User: The target is a HEPN domain-containing protein from Cyclobacteriaceae.

Target sequence: MENLKNPILDKADNFFYAAKDELCRPEEDVVAYSVCRNAYYAVVNYLGSFLGEHGVEFQEKDQVDDLLKQCRAIDGKFNTLNLSPMYRRADTEDPWMNIDMANDFIIMAENTRKVVSGN

Starting minibinder: MSEKQKKLLDAVEDFKIDLLDLEWSLLEAYEAIVKKVKRKAKEKGLGEDMEKLVKEADEKFDELMKQFRKERKQIISDLREEVKKAQ

This is the structural model for those sequences.
């Protein structure tokens, strides 16, 4: 039913467009870490919206690697996503703390959105 | 590994995530403040002088954040070792 409302998906879209809006400001005004934070939570909520549609609960503190693993267990279309820069449980230096990742995080959020929506 | 150890390790990992969130918030706030300061300085004709001061501040902030990351890794490592001793 194409009219089924998913408030989690709306929340993910809000984060995604907030990240894009921040990145589109004049370069001297852009807070790159804000872009990354919004893109990260867009991904969390996009994955969470898919899990919710399949009866799997999630929390926003749940980690991207765990959420993606759960999505992949339900539908193989998620095997195409590479979200490893967003993984936070590894003991390596976290790439998301690098200001240069803002564009990459937007791309990850956009790819996640496309996979969840079927586009 | 016991069920108690598994629950304690989960709590340690949640604590690690909370510390990473704190580090992210500090990086975000610092960047926002610096950009605001630079913009105000340009409005007053002090843009070049402020750029030099910000460059020095950036170096000090980078050292502070490196120290934060080092201490976070040590704290989490120590907690994981303590969990291994718990029965």
């Amino acid at each position: 039913m194409e009219n089924l409302k998913n408030p989690i998906l709306d929340k993910a879209d809000n984060f995604f467009y907030a990240a894009k809006d921040e990145l589109c400001r004049p370069e001297e005004d852009v807070v790159a870490y804000s872009v990354c934070r919004n893109a990260y939570y867009a991904v969390v909520n996009y994955l969470g919206s898919f899990l919710g549609e399949h009866g799997v609960e999630f929390q926003e503190k749940d980690q991207v690697d765990d959420l993606l693993k759960q999505c992949r267990a339900i539908d193989g279309k998620f095997n195409t996503l590479n979200l490893s820069p967003m993984y936070r449980r590894a003991d390596t230096e976290d790439p998301w703390m690098n200001i240069d990742m803002a564009n990459d995080f937007i791309i990850m959020a956009e790819n996640t959105r496309k996979v969840v929506s079927g586009n | 590994m016991s069920e108690k150890q598994k629950k304690l390790l989960d709590a340690v990992e949640d604590f690690k995530i909370d510390l990473l969130d704190l580090e992210w918030s500090l990086l975000e706030a610092y960047e926002a403040i610096v950009k605001k300061v630079k913009r105000k300085a340009k409005e007053k004709g002090l843009g070049e002088d402020m750029e030099k001061l910000v460059k020095e501040a950036d170096e000090k902030f980078d050292e502070l954040m490196k120290q934060f990351r080092k201490e976070r890794k040590q704290i989490i490592s120590d907690l994981r070792e303590e969990v291994k001793k718990a029965q």

Reply: All structures and binding changes here are computational predictions, not experimental observations.

User: In the first trial, how does K16E/L27V affect the bound state?

Reply: It is predicted to be destabilised. Reversing the charge at binder position 16 trades a salt bridge to target Asp91 for contact with Arg89. The shorter Val27 keeps target Tyr33 but loses Met97. Either replacement could be responsible.

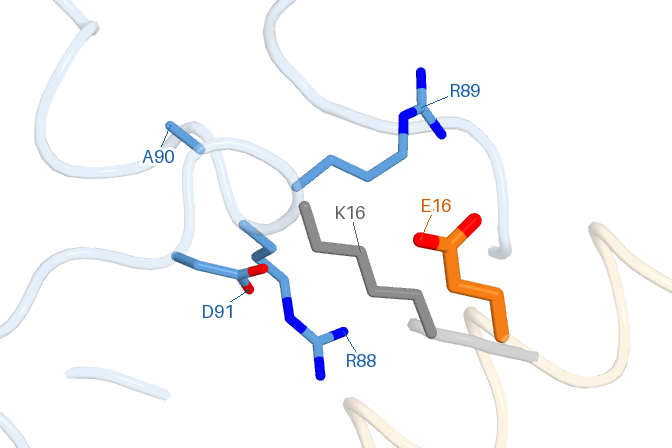
K16E near target Arg89 and Asp91, with the old side chain gray, the new one orange and target residues blue. Dashes in these pictures mark polar contacts in a single prediction; the text follows the consensus of the predictions, so the two can differ.

User: What happens to affinity with I17H?

Reply: Predicted affinity falls. Binder Ile17, in the first helix, rests against target Gln63 and Arg88, with a backbone hydrogen bond to the latter. Histidine exchanges these for contact with Lys61, apparently a poor trade in this setting.

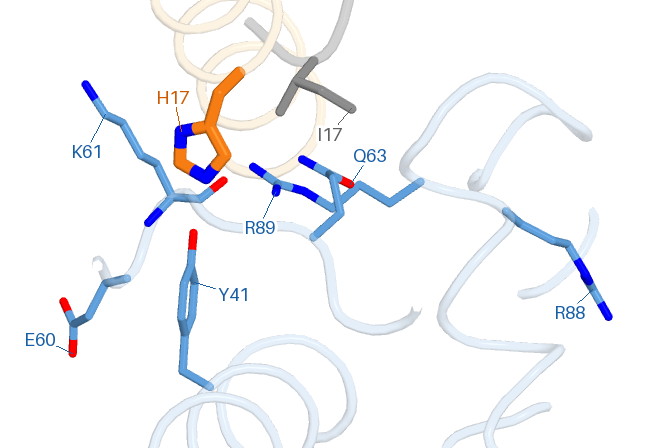
I17H with target Lys61, Gln63 and Arg88.

User: After I17T/L20F/E31D/A32K, does the binder bind more or less avidly?

Reply: Far less avidly, the prediction suggests, and no reliable complex emerges. The original residues touch target Gln63, Arg88 and the stretch from Val31 to Tyr33, so both ends of the interface are disturbed together.

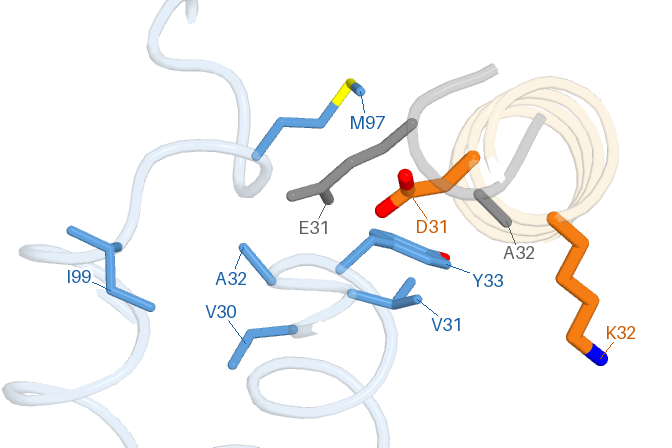
E31D and A32K near target Val31, Ala32 and Tyr33.

User: How does E31Q alone affect the bound state?

Reply: The modelled complex is destabilised. Binder Gln31 still touches target Val31 and Tyr33, but lacks the glutamate's hydrogen bonds to the Ala32 and Tyr33 backbone. Losing those probably matters.

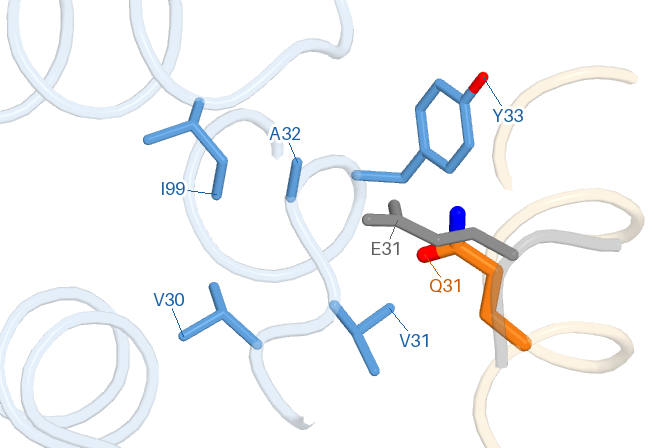
E31Q beside target Val31, Ala32 and Tyr33.

User: What does E13W/W24V do to affinity?

Reply: Predicted affinity plunges, leaving no dependable pose. Binder Glu13 has no lasting contact, whereas Trp24 nestles among target Tyr33, Cys36, Arg37, Tyr40 and Trp96. Valine cannot fill that space, making it the likelier cause, though it is not tested alone.

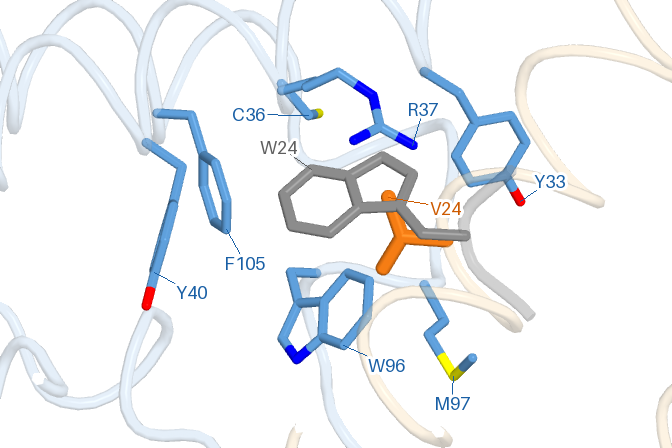
W24V laid onto the earlier design's pose, among target Tyr33, Cys36, Arg37, Tyr40 and Trp96.

User: Is binding more or less avid after E13I?

Reply: Less avid, by prediction. Neither residue at binder position 13 holds onto the target. Some contacts shift elsewhere, but they offer no clear explanation.

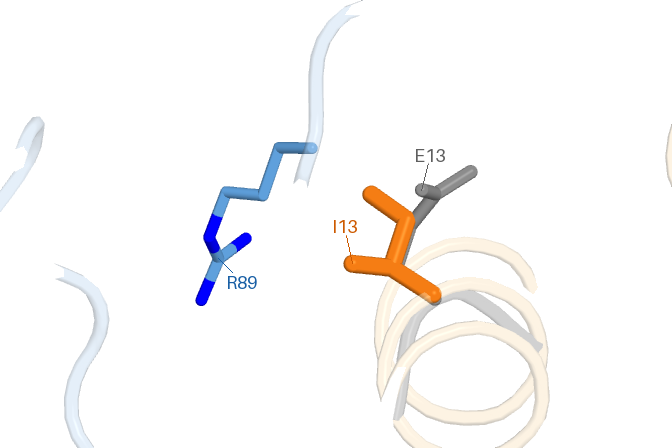
E13I near target Arg89.

User: How does the bound state respond to D21F?

Reply: It is computed to be less stable. Binder Asp21 forms a salt bridge with target Arg88, while phenylalanine lies against Tyr40 and Tyr41. Aromatic contact seemingly fails to compensate for the lost polar interaction.

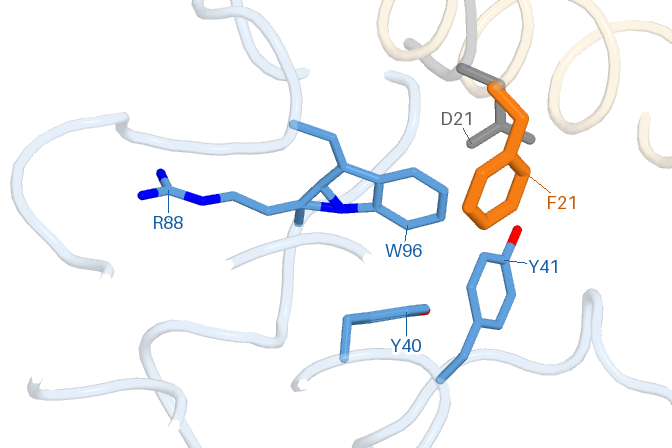
D21F with target Tyr40, Tyr41 and Arg88.

User: What happens to affinity with I17A/D21K?

Reply: Expected affinity falls, and the binder shifts position. Both replacements give up target Arg88: Ala17 touches Lys61, and Lys21 only grazes Tyr41. A positive charge may be unwelcome among the target's arginines. The starting design remains the current lead.

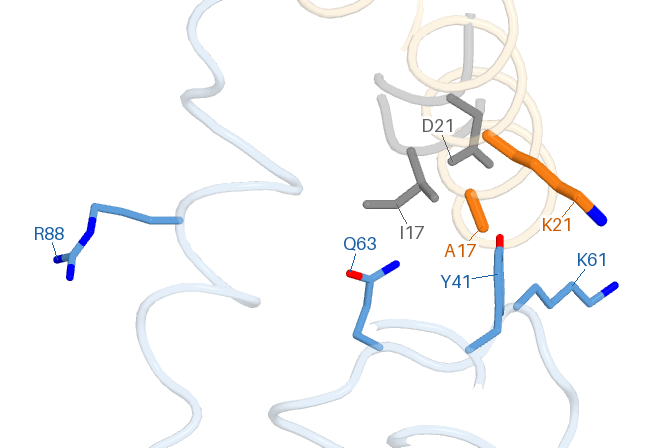
I17A/D21K with target Tyr41, Lys61, Gln63 and Arg88.

User: Does D62R make binding more or less avid?

Reply: More avid, the model indicates. Binder Asp62, in the second helix, has no persistent contact, but arginine reaches target Trp96. Its long, positively charged side chain suits an aromatic ring, plausibly explaining the gain. D62R is carried forward in the current lead.

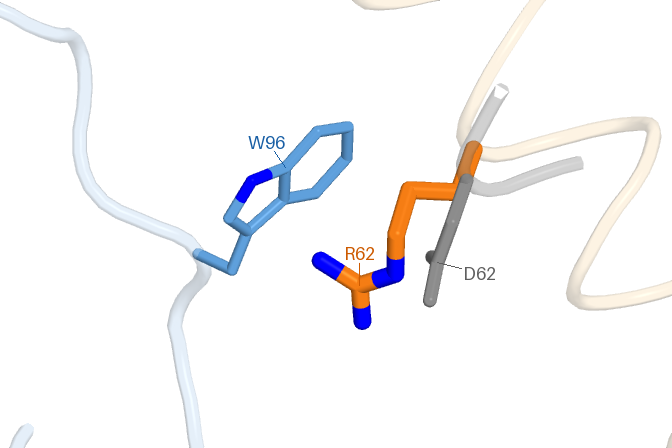
D62R beside target Trp96.

User: What is the impact of I17E/K66F on the bound state?

Reply: It is strongly destabilised in the prediction. Binder Glu17 hydrogen-bonds to target Gln63 but sacrifices isoleucine's packing there and against Lys61. Phe66 loses lysine's contact with target Trp96. Either loss could contribute.

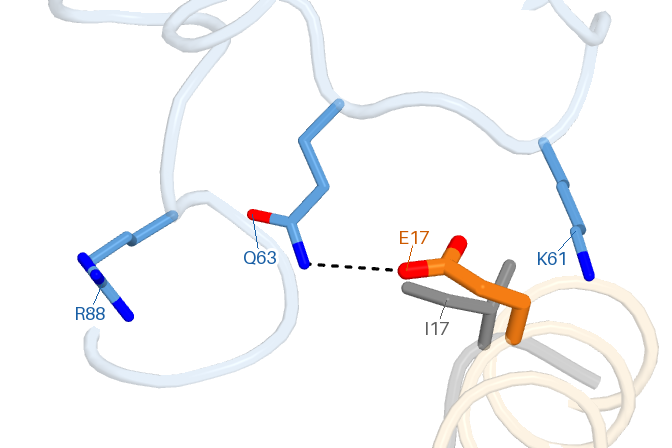
I17E with target Lys61, Gln63 and Arg88.

User: How does affinity change with D14N/D21N/E23D/R72H?

Reply: Computed affinity falls steeply. Binder Asn21 loses a salt bridge to target Arg88 and a hydrogen bond to Tyr41, while His72 loses a salt bridge to Asp94. Asn14 and Asp23 merely brush the target. The broken polar links are plausible causes, but none is isolated.

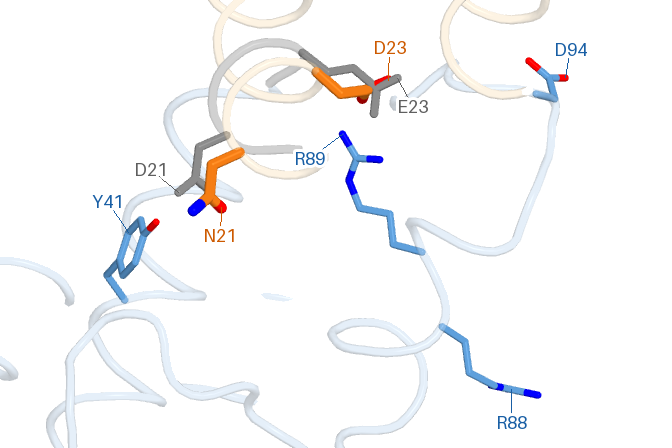
D21N and E23D near target Tyr41, Arg88, Arg89 and Asp94.

User: After L27M, is binding more or less avid?

Reply: Predicted binding is less avid. Binder Met27 keeps leucine's contacts with target Tyr33 and Trp96 and adds Pro95, so the contacts do not explain the decline.

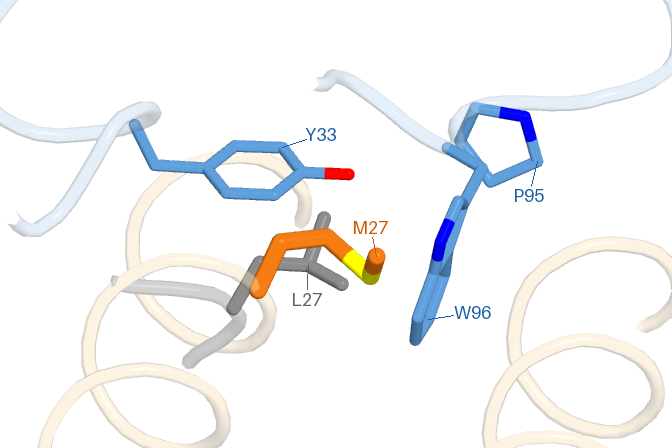
L27M with target Tyr33, Pro95 and Trp96.

User: How does L20E/E28Q affect the bound state?

Reply: The modelled complex is stabilised. Binder Leu20 only skims target Arg88, whereas Glu20 settles against Ala90. Gln28 retains the contacts with target Tyr33 and Ser34 and hydrogen-bonds to Arg37 in place of a salt bridge, suggesting that charge is dispensable here. Both replacements join the current lead, their separate contributions unknown.

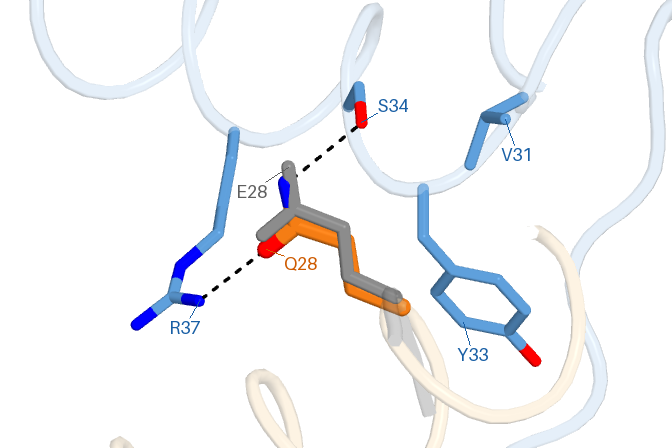
E28Q with target Tyr33, Ser34 and Arg37.

User: What happens to affinity with I17H/D21Q/L27G/E31Q?

Reply: Predicted affinity rises. Binder His17 keeps target Lys61 and swaps Gln63 for Tyr41. Gln21 replaces a salt bridge to target Arg37 with hydrogen bonds to Arg37 and Tyr41. Gly27 gives up most of leucine's packing, while Gln31 now preserves the hydrogen bonds to the target's Ala32 and Tyr33 backbone and adds Met97.

I17H and E31Q each lower predicted affinity in the starting design, so context evidently matters. Perhaps glycine makes room for a closer fit, but no replacement can be credited alone. All four enter the current lead.

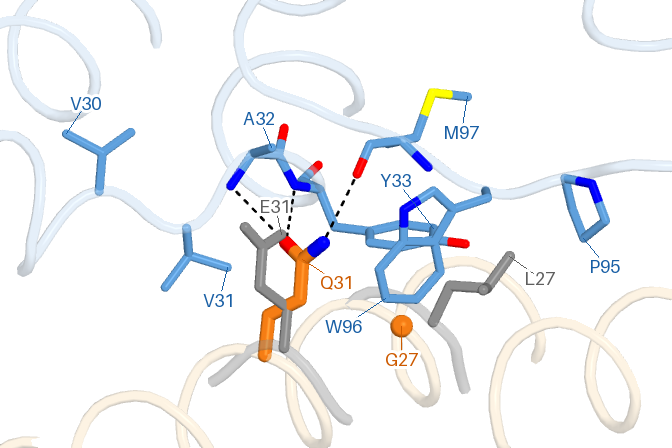
E31Q and L27G near target Ala32, Tyr33, Trp96 and Met97.

User: Does Q87N make binding more or less avid?

Reply: Apparently neither; predicted binding is about the same. Both amides sit at the binder's C-terminus without engaging the target. The current lead stands.

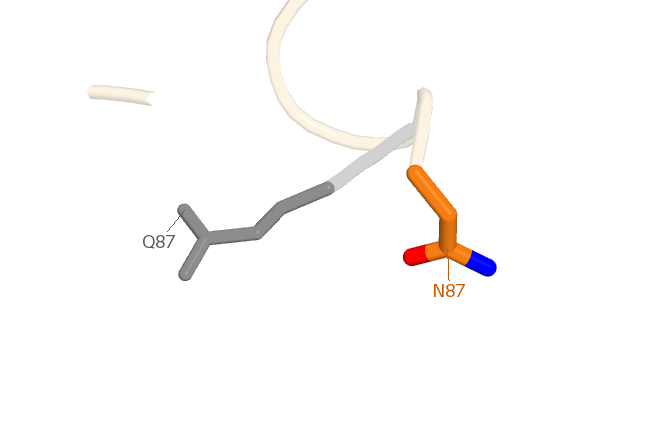
Q87N, with no target residue close enough to draw.

User: How does Q21Y/E23V/R69W/K70R affect the bound state?

Reply: It is predicted to be greatly destabilised. Binder Tyr21 forfeits hydrogen bonds to target Arg37 and Tyr41. Trp69 keeps target Thr92 and Pro95 but loses Ala90 and the bond to Arg89's backbone. Val23 leans on target Pro95, and Arg70 grazes Glu93. The lost hydrogen bonds may outweigh these additions.

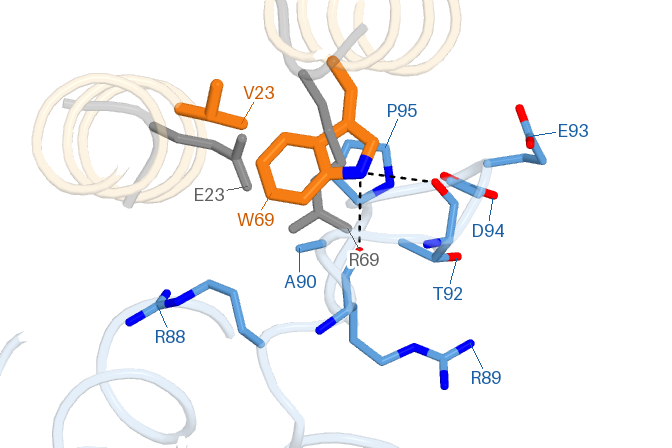
R69W and E23V near target Arg89, Ala90, Thr92 and Pro95.

User: Which design is best overall?

Reply: The one carrying I17H/L20E/D21Q/L27G/E28Q/E31Q/D62R, predicted to bind far better than the start.

Its sequence: MSEKQKKLLDAVEDFKHDLEQLEWSLGQAYQAIVKKVKRKAKEKGLGEDMEKLVKEADEKFRELMKQFRKERKQIISDLREEVKKAQ

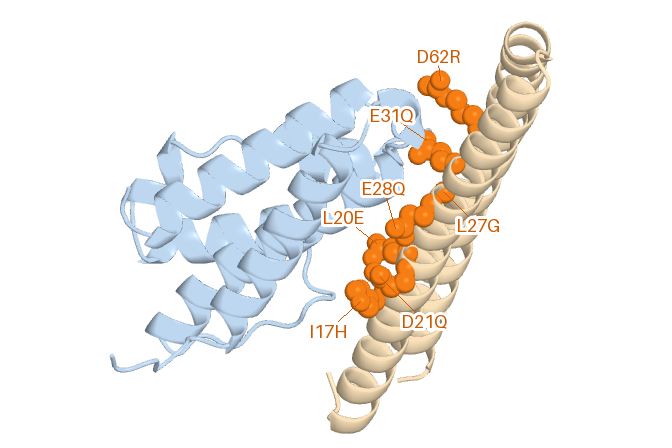
The final complex, with the target pale blue, the binder pale orange and changed side chains as orange spheres.

User: What does this target want from a binder?

Reply: The predictions favor a large aromatic anchor, binder Trp24, among target Tyr33, Cys36, Arg37 and Tyr40, flanked by hydrogen-bonding side chains. Binder Gln21, Ser25 and Gln28 engage target Arg37, and Gln31 bonds to the target's backbone. Further along, binder Asp10, Asp14 and His17 meet target Lys61.

On the second helix, they favor long, positive side chains: binder Arg62 against target Trp96 and Asp94, Lys66 against Asp94, and Arg69 and Lys73 bonding to the backbone between target Arg89 and Thr92.

They argue against aromatics or lysine at binder position 21, shrinking Trp24, and aromatics at 66 or 69, though most of that evidence comes from combined replacements. Extra hydrophobic contact is no guarantee of improvement, and positions 17, 27 and 31 are best judged together with their neighbours.